The most distinctive residue of this site was an aspartate on a target helix, whose side chain and backbone both offered hydrogen-bonding partners. The target was a FeoA-like domain protein, annotated as a ferrous iron transporter component, from an unclassified Acidobacteriota bacterium. The binder was a nanobody. All structures and binding outcomes here were computed rather than measured.

Target: MEPQPDENRQGSEAGIRLVQLGRGDRGRMAAAELERDECQLLHALGLTDRCLLKVCKQGDPCIVQVRATRIGISQRLAERILVVPAESE

Starting nanobody: QVQLQESGGGLVQAGGSLRLSCAASGRISSNPNMAWFRQTPGKEREFVAAISTSGGLTLYADSVKGRLTISRGNAKNTVSLQMNVLKPDDTAVYYCAAIQRVGGRIHWYWGQGTQVTVSS

A model of the two together, with the target as the first chain:
């Protein structure tokens, strides 16, 4: 029997990677595994905590809609962005 | 105190290329996050591309679909926008922006813009 150190199970509530959403799916920005200057740039462009993202097209680039703007996100970046899947509100 | 100067705009035929450049100077951190926006008369400025300080993150509007490439210039505090396969819809004034956090707030600094005109 293996003991399970469950202290780290909160990761599932922190979301999934943007690349894991399908076309048409929505997610709220949870975190980004990026350098400080990179996170600041995302924040300045409106990709802030809990920002709603809609995946318009997966691929390289992954096309997401943020409010009225469609932005292409490279696969490498989309692998480093964490989102919480969301229903349309 | 912070000044941005764009250059490289002009008139080009559809299918052609241009390279825009922008240099930031004044009281600004070394190699700030920088971006390009564009604007046609009567419309709001539209995001085009952005690049982080290190160059490790670049972002593009879907409308420019791999035709435009943002990069850091050779000189400190500069960026370039390589614009290929230009279309009449790319006609706009292109603005360079620098972005930095000062006192916990994000501040945007804008250039005066450079006109790009793409004829059919």

Numbering is sequential along each chain, with no antibody scheme applied. That aspartate, target D37, initially hydrogen-bonded to binder N33 in CDR1 and to the backbone of T53 and S54 in CDR2. Binder L57 lay against target E38, L42 and L77, and CDR3 covered target A44. Framework Y60 and D62 paired backbone to backbone with target G72 and R70.

Every replacement below is in the binder, and "the parent sequence" means the best design up to that point.

## Variant 1: T53N, S54E, R101H, I106Y

This variant was predicted to bind less avidly than the parent sequence. In CDR3, H101 hydrogen-bonded to target Q40, and Y106 reached target Q40 and H43, but binder I99 lost target A44. CDR2 kept its backbone bonds to target D37, although E54 put a negative charge beside that acid. Either drawback might have outweighed the gains.

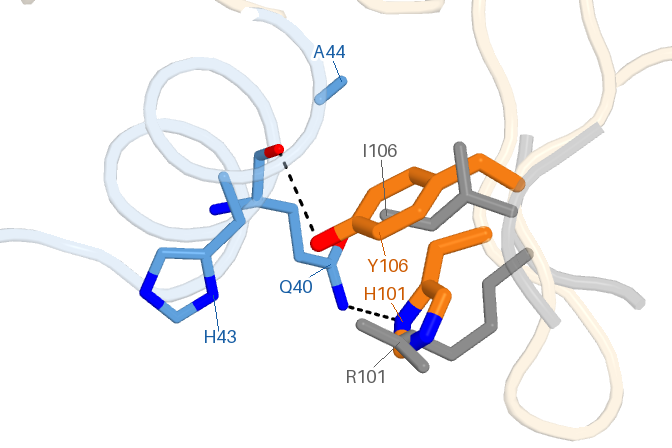
I106Y and R101H near target Q40, H43 and A44, with old side chains gray, new ones orange and target residues blue. Dashes in these pictures mark polar contacts in a single prediction; some don't hold up in repeat predictions, and the text doesn't count them.

## Variant 2: S54N, I106F

With S54N and I106F in place, predicted binding was weaker than for the parent sequence. N54 lost the backbone bond to target D37. F106 spread from target A44 onto Q40 and H43, and binder I99 again left A44, suggesting that a ring at 106 crowded its neighbor.

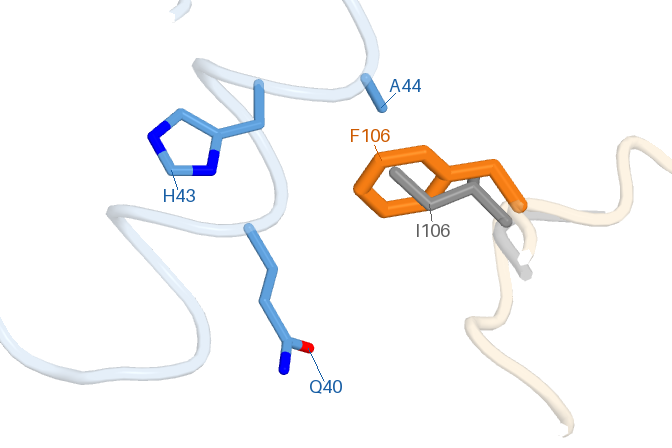
I106F beside target Q40, H43 and A44.

## Variant 3: S52Y, I106M

The computed outcome, compared with the parent sequence, was a large loss. No reliable complex emerged. Binder S52 had sat against target E38, where a tyrosine may not have fitted, though M106 could also have contributed.

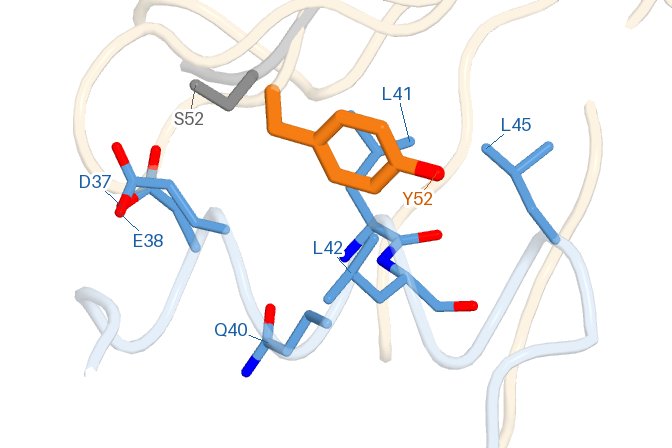
S52Y overlaid on the parent's pose, near target D37, E38 and L41.

## Variant 4: S52N, L59I

These replacements were expected to make the binder far inferior to the parent sequence. N52 added a hydrogen bond to target D37, and I59 touched target L45 as well as I71. However, binder S54 lost its backbone bond to D37. A disturbed CDR2 loop was plausible, but the contacts hardly explained so large a drop.

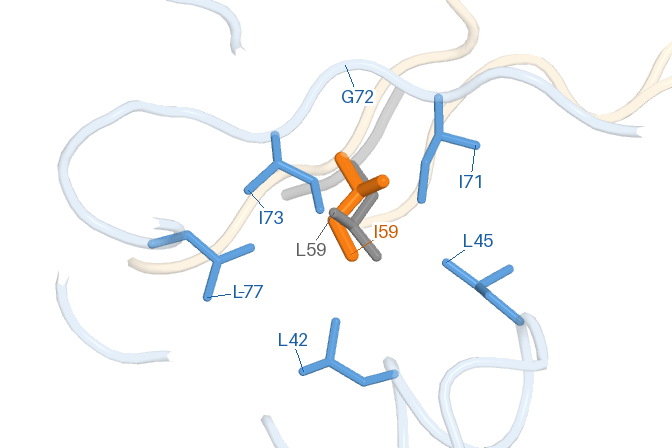
L59I among target L42, L45 and I71.

## Variant 5: N33V, L57Y

This variant was predicted to bind far less avidly than the parent sequence. Its placement on the target was uncertain. Valine could not reproduce the side-chain bond from binder N33 to the target D37 backbone, and tyrosine may have been too large for the space between target E38, L42 and L77.

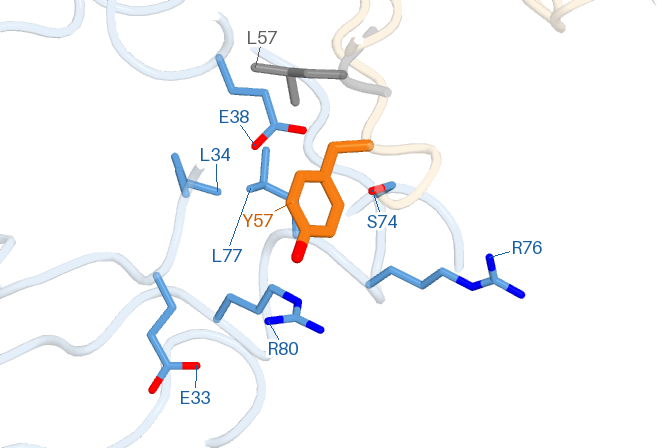
L57Y near target E38, R76 and L77.

## Variant 6: N33F, T53S

With N33F and T53S, modelled binding was much weaker than for the parent sequence. No dependable pose was found. Phenylalanine removed the hydrogen-bonding group at 33 and added bulk near target L41, making it a likelier cause than the modest trimming of T53.

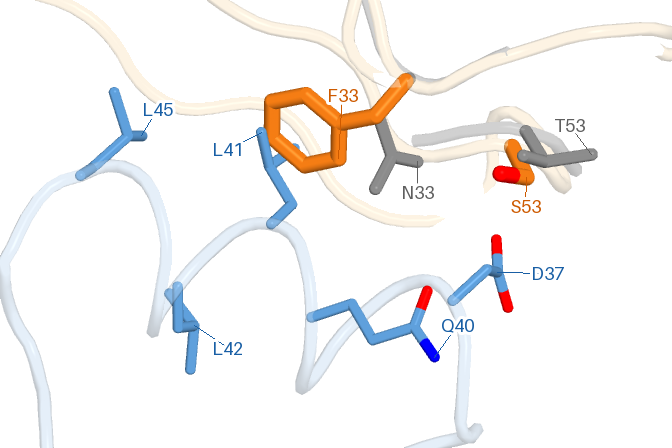
N33F and T53S superimposed on the parent's pose, near target D37, Q40 and L41.

## Variant 7: S54R, G56K

The predicted outcome against the parent sequence was a gain. R54 kept the backbone bond to target D37 and added a salt bridge to target E35. K56, like the glycine before it, only grazed target E38. Positive charge plausibly suited this acidic patch, and both replacements were carried forward.

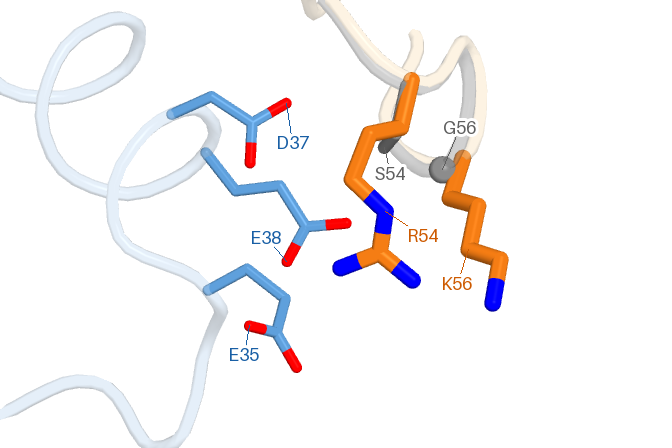
S54R and G56K facing target E35, D37 and E38.

## Variant 8: S52Y, T53I, L57F, L59Y

This set was expected to leave the binder far inferior to the parent sequence. The complex could not be modelled with confidence. Rings replaced the serine against target E38 and the leucines against target L42, L77 and I71, probably overfilling the CDR2 face.

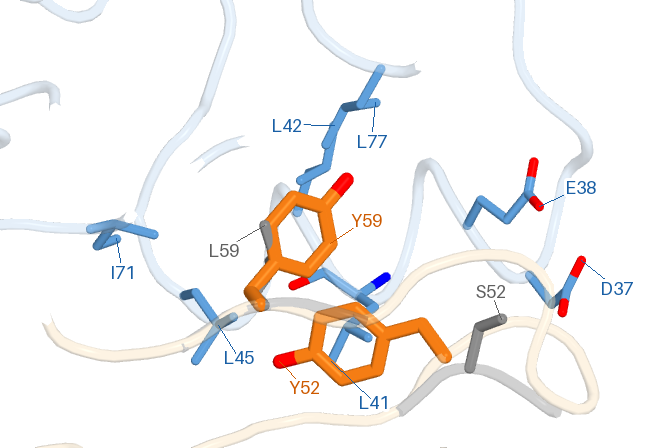
L59Y and S52Y laid onto the parent's pose, near target E38, L41 and I71.

## Variant 9: R54S, L59K

The R54S, L59K variant was predicted to bind far less avidly than the parent sequence. It had no trustworthy pose. R54S removed the arginine that paired with target E35, but serine had been compatible with the starting complex. That cast more suspicion on K59, a charge where leucine had met hydrophobic target I71.

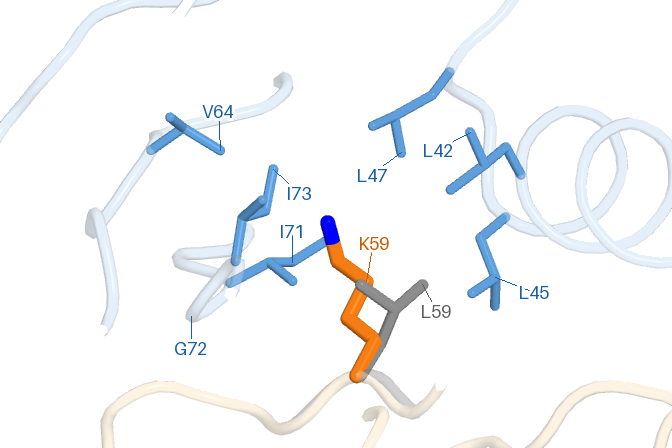
L59K placed in the parent's pose, near target L42, L45 and I71.

## Variant 10: S52P, L57K

With S52P and L57K, computed binding was much weaker than for the parent sequence. No convincing arrangement was found. Proline could have distorted CDR2 beside target E38, while lysine brought a charge toward target L42 and L77, where leucine had been a natural match.

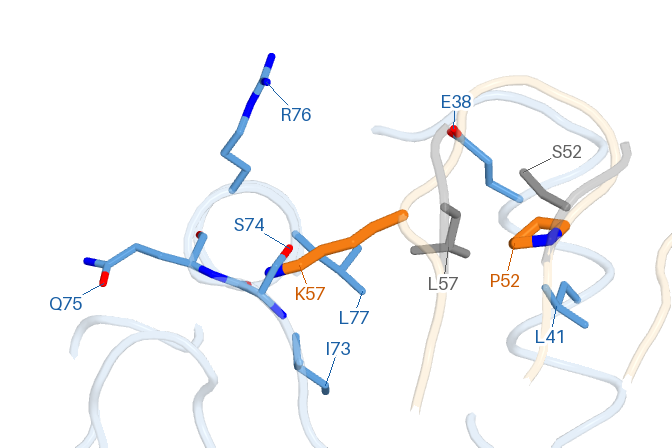
L57K and S52P overlaid on the parent's pose, near target E38, L41 and L77.

## Variant 11: R54S, K56R, L57I, I99Y

Relative to the parent sequence, the predicted result was a large loss. Docking was again uncertain. The variant gave up the arginine facing target E35, reshaped the side chain against target L42 and enlarged the one on target A44, so no single cause could be assigned.

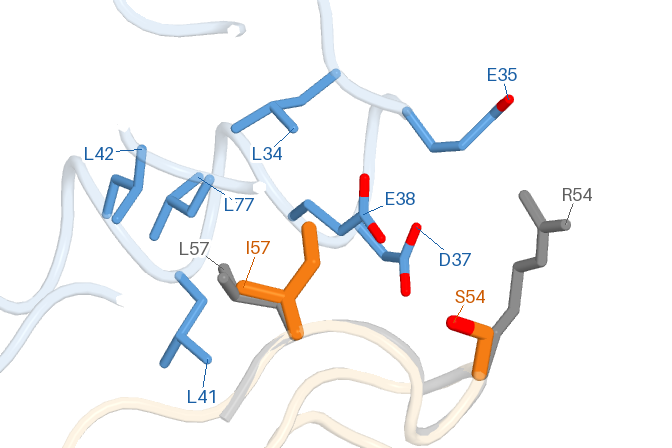
L57I and R54S superimposed on the parent's pose, near target E35, D37 and L42.

## Variant 12: R54W, L57I

This pair was expected to make the binder far inferior to the parent sequence. W54 made no lasting target contact, forfeiting the salt bridge to E35 and the backbone bond to D37. I57 retained target E38 and L77 but lost L42, perhaps because isoleucine branches closer to the backbone than leucine does.

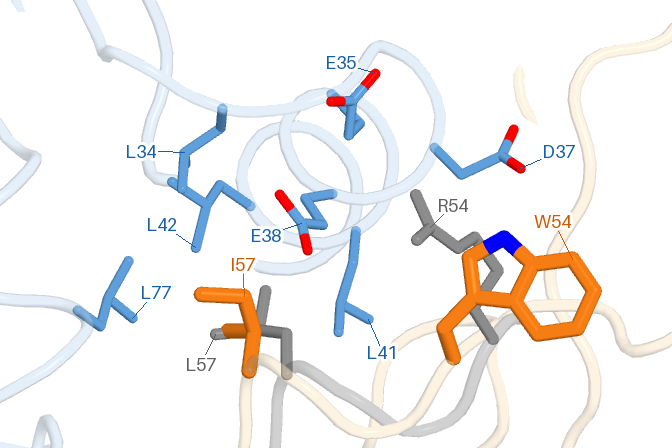
L57I and R54W near target E35, D37, L42 and L77.

## Variant 13: N33H, R101F

This variant was predicted to bind more avidly than the parent sequence. H33 traded the bond to the target D37 backbone for one to Q40, while resting on D37, Q40 and L41. F101 covered target Q40, H43 and A44, where arginine had only brushed Q40.

Binder K56 also formed a salt bridge with target E35, and F47 reached target T69. Binder T53 bonded to D37 through its side chain instead of its backbone, and S52 left target E38. Fuller coverage of the helix probably helped, and both replacements were kept.

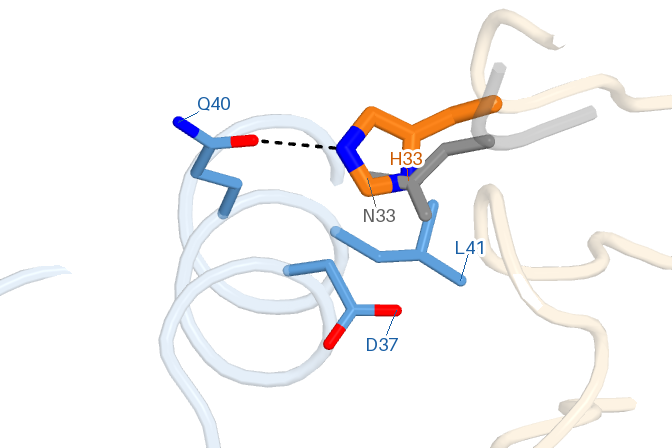
N33H against target D37, Q40 and L41.

## Variant 14: T53S, I99Y, G103R, W108R

With these replacements, predicted binding was stronger than for the parent sequence. S53 restored the backbone bond to target D37, and binder S52 gained a hydrogen bond to it too. Y99 stayed on target A44, R108 gave up tryptophan's contact there, and position 103 remained clear of the target. Binder A50 picked up target L45 as L59 lost it.

A better-seated CDR2 may have been responsible, though no replacement was isolated. All four were carried forward.

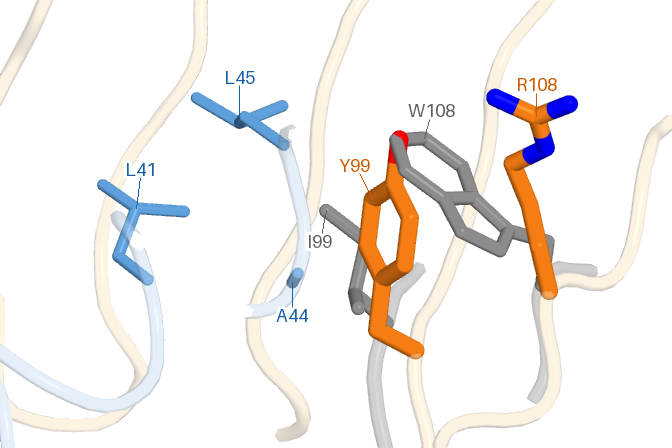
I99Y and W108R near target L41, A44 and L45.

## Variant 15: S53A, R54K

The computed outcome against the parent sequence was a wash. A53 and K54 both kept their backbone bonds to target D37, while binder K56 shifted from D37 toward E35. The serine hydroxyl appeared dispensable, and lysine preserved the charge at 54. The parent sequence was retained.

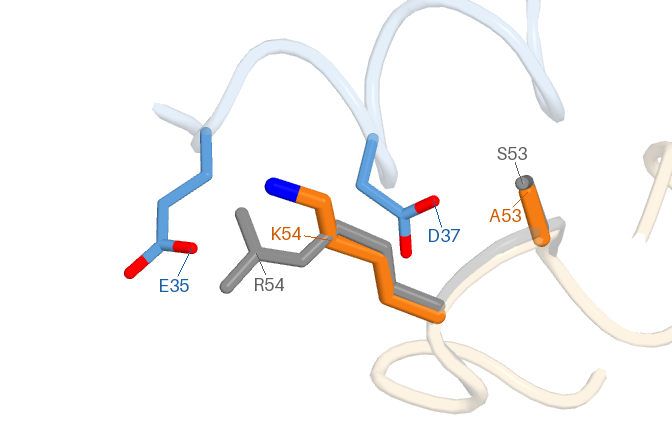
R54K and S53A beside target E35 and D37.

## Variant 16: H33R, I51F, S52F, S53R

These replacements were expected to make the binder far inferior to the parent sequence. No credible pose resulted. All added bulk around target D37 and L41, and F52 could not hydrogen-bond as serine had. Extra positive charge apparently did not compensate.

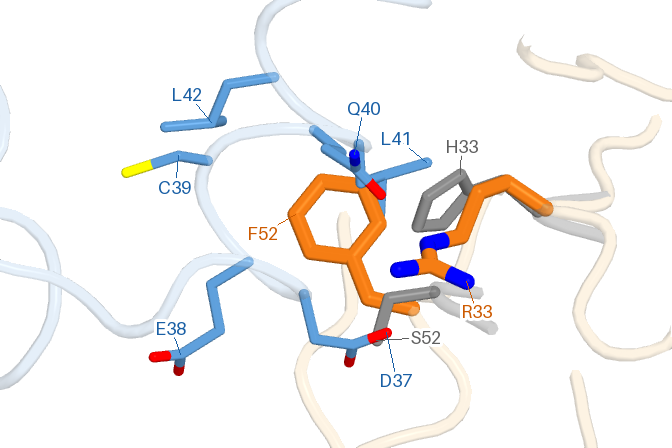
H33R and S52F laid onto the parent's pose, near target D37, Q40 and L41.

## Variant 17: S53L, Y99F

This variant was predicted to bind less avidly than the parent sequence. F99 added target L45 to its A44 contact, binder R108 bonded to the A44 backbone, and binder R54 formed salt bridges with target E35 and D37. Yet the backbone bonds from 53 and 54 to D37 disappeared, along with the bond from S52. Those bonds seemed to matter more than the gains.

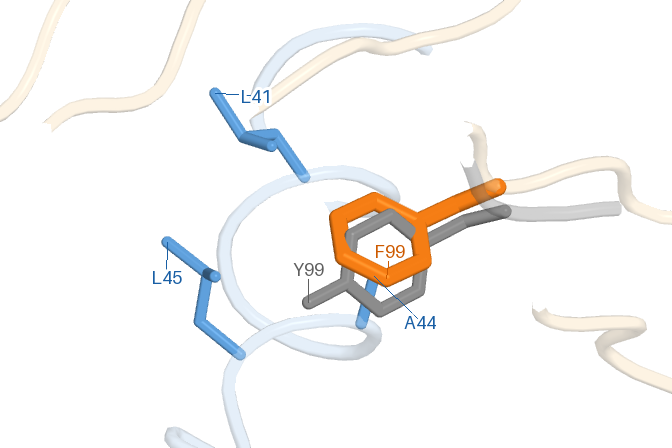
Y99F near target L41, A44 and L45.

## Variant 18: H33W, L57M

With H33W and L57M, modelled binding was much weaker than for the parent sequence. The binder had no well-defined placement. Tryptophan may have overfilled histidine's spot by target Q40, and flexible methionine may have fitted less snugly against target L41, L42 and L77.

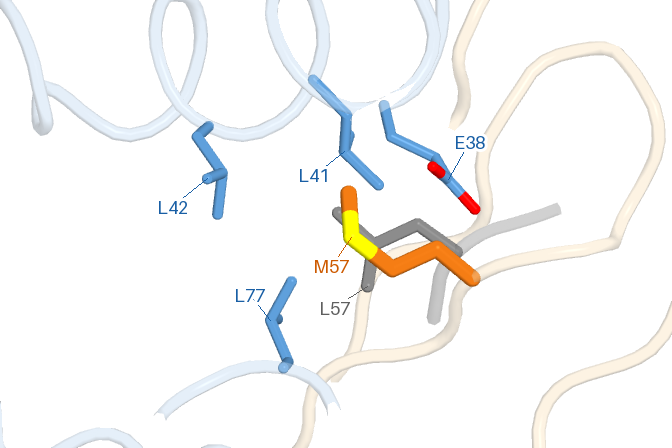
L57M among target E38, L41, L42 and L77.

## The design and its target

The best design was variant 14, with a confidently modelled interface and far better predicted binding than the start. It carried N33H, T53S, S54R, G56K, I99Y, R101F, G103R and W108R.

Final nanobody: QVQLQESGGGLVQAGGSLRLSCAASGRISSNPHMAWFRQTPGKEREFVAAISSRGKLTLYADSVKGRLTISRGNAKNTVSLQMNVLKPDDTAVYYCAAYQFVRGRIHRYWGQGTQVTVSS

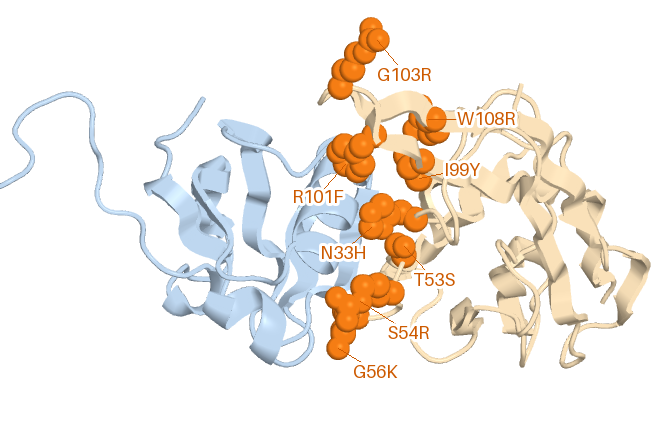
The whole final complex, with the target pale blue, the binder pale orange and side chains differing from the start as orange spheres.

The predictions favored a CDR2 that gripped target D37 through the backbone at 53, 54 and 56. That went with serine at 52, a small residue at 53, and basic residues at 54 and 56 facing the acidic patch. Histidine at 33 and phenylalanine at 101 together suited the helix around target Q40, with Y99 and I106 covering target A44.

They also favored keeping binder L57 on target L41, L42 and L77, and L59 on target I71. Binder F47 and A50 covered target L45, and the backbone pairing of binder Y60 and D62 with target G72 and R70 persisted, though none of those binder positions was varied.

Every variant that replaced S52, L57, L59 or I106 had weaker predicted binding, as did those with valine, phenylalanine, arginine or tryptophan at 33. These replacements always came with others, so individual blame remained uncertain. Above all, the predictions argued against crowding CDR2 or trading its backbone bonds to D37 for extra side-chain contacts.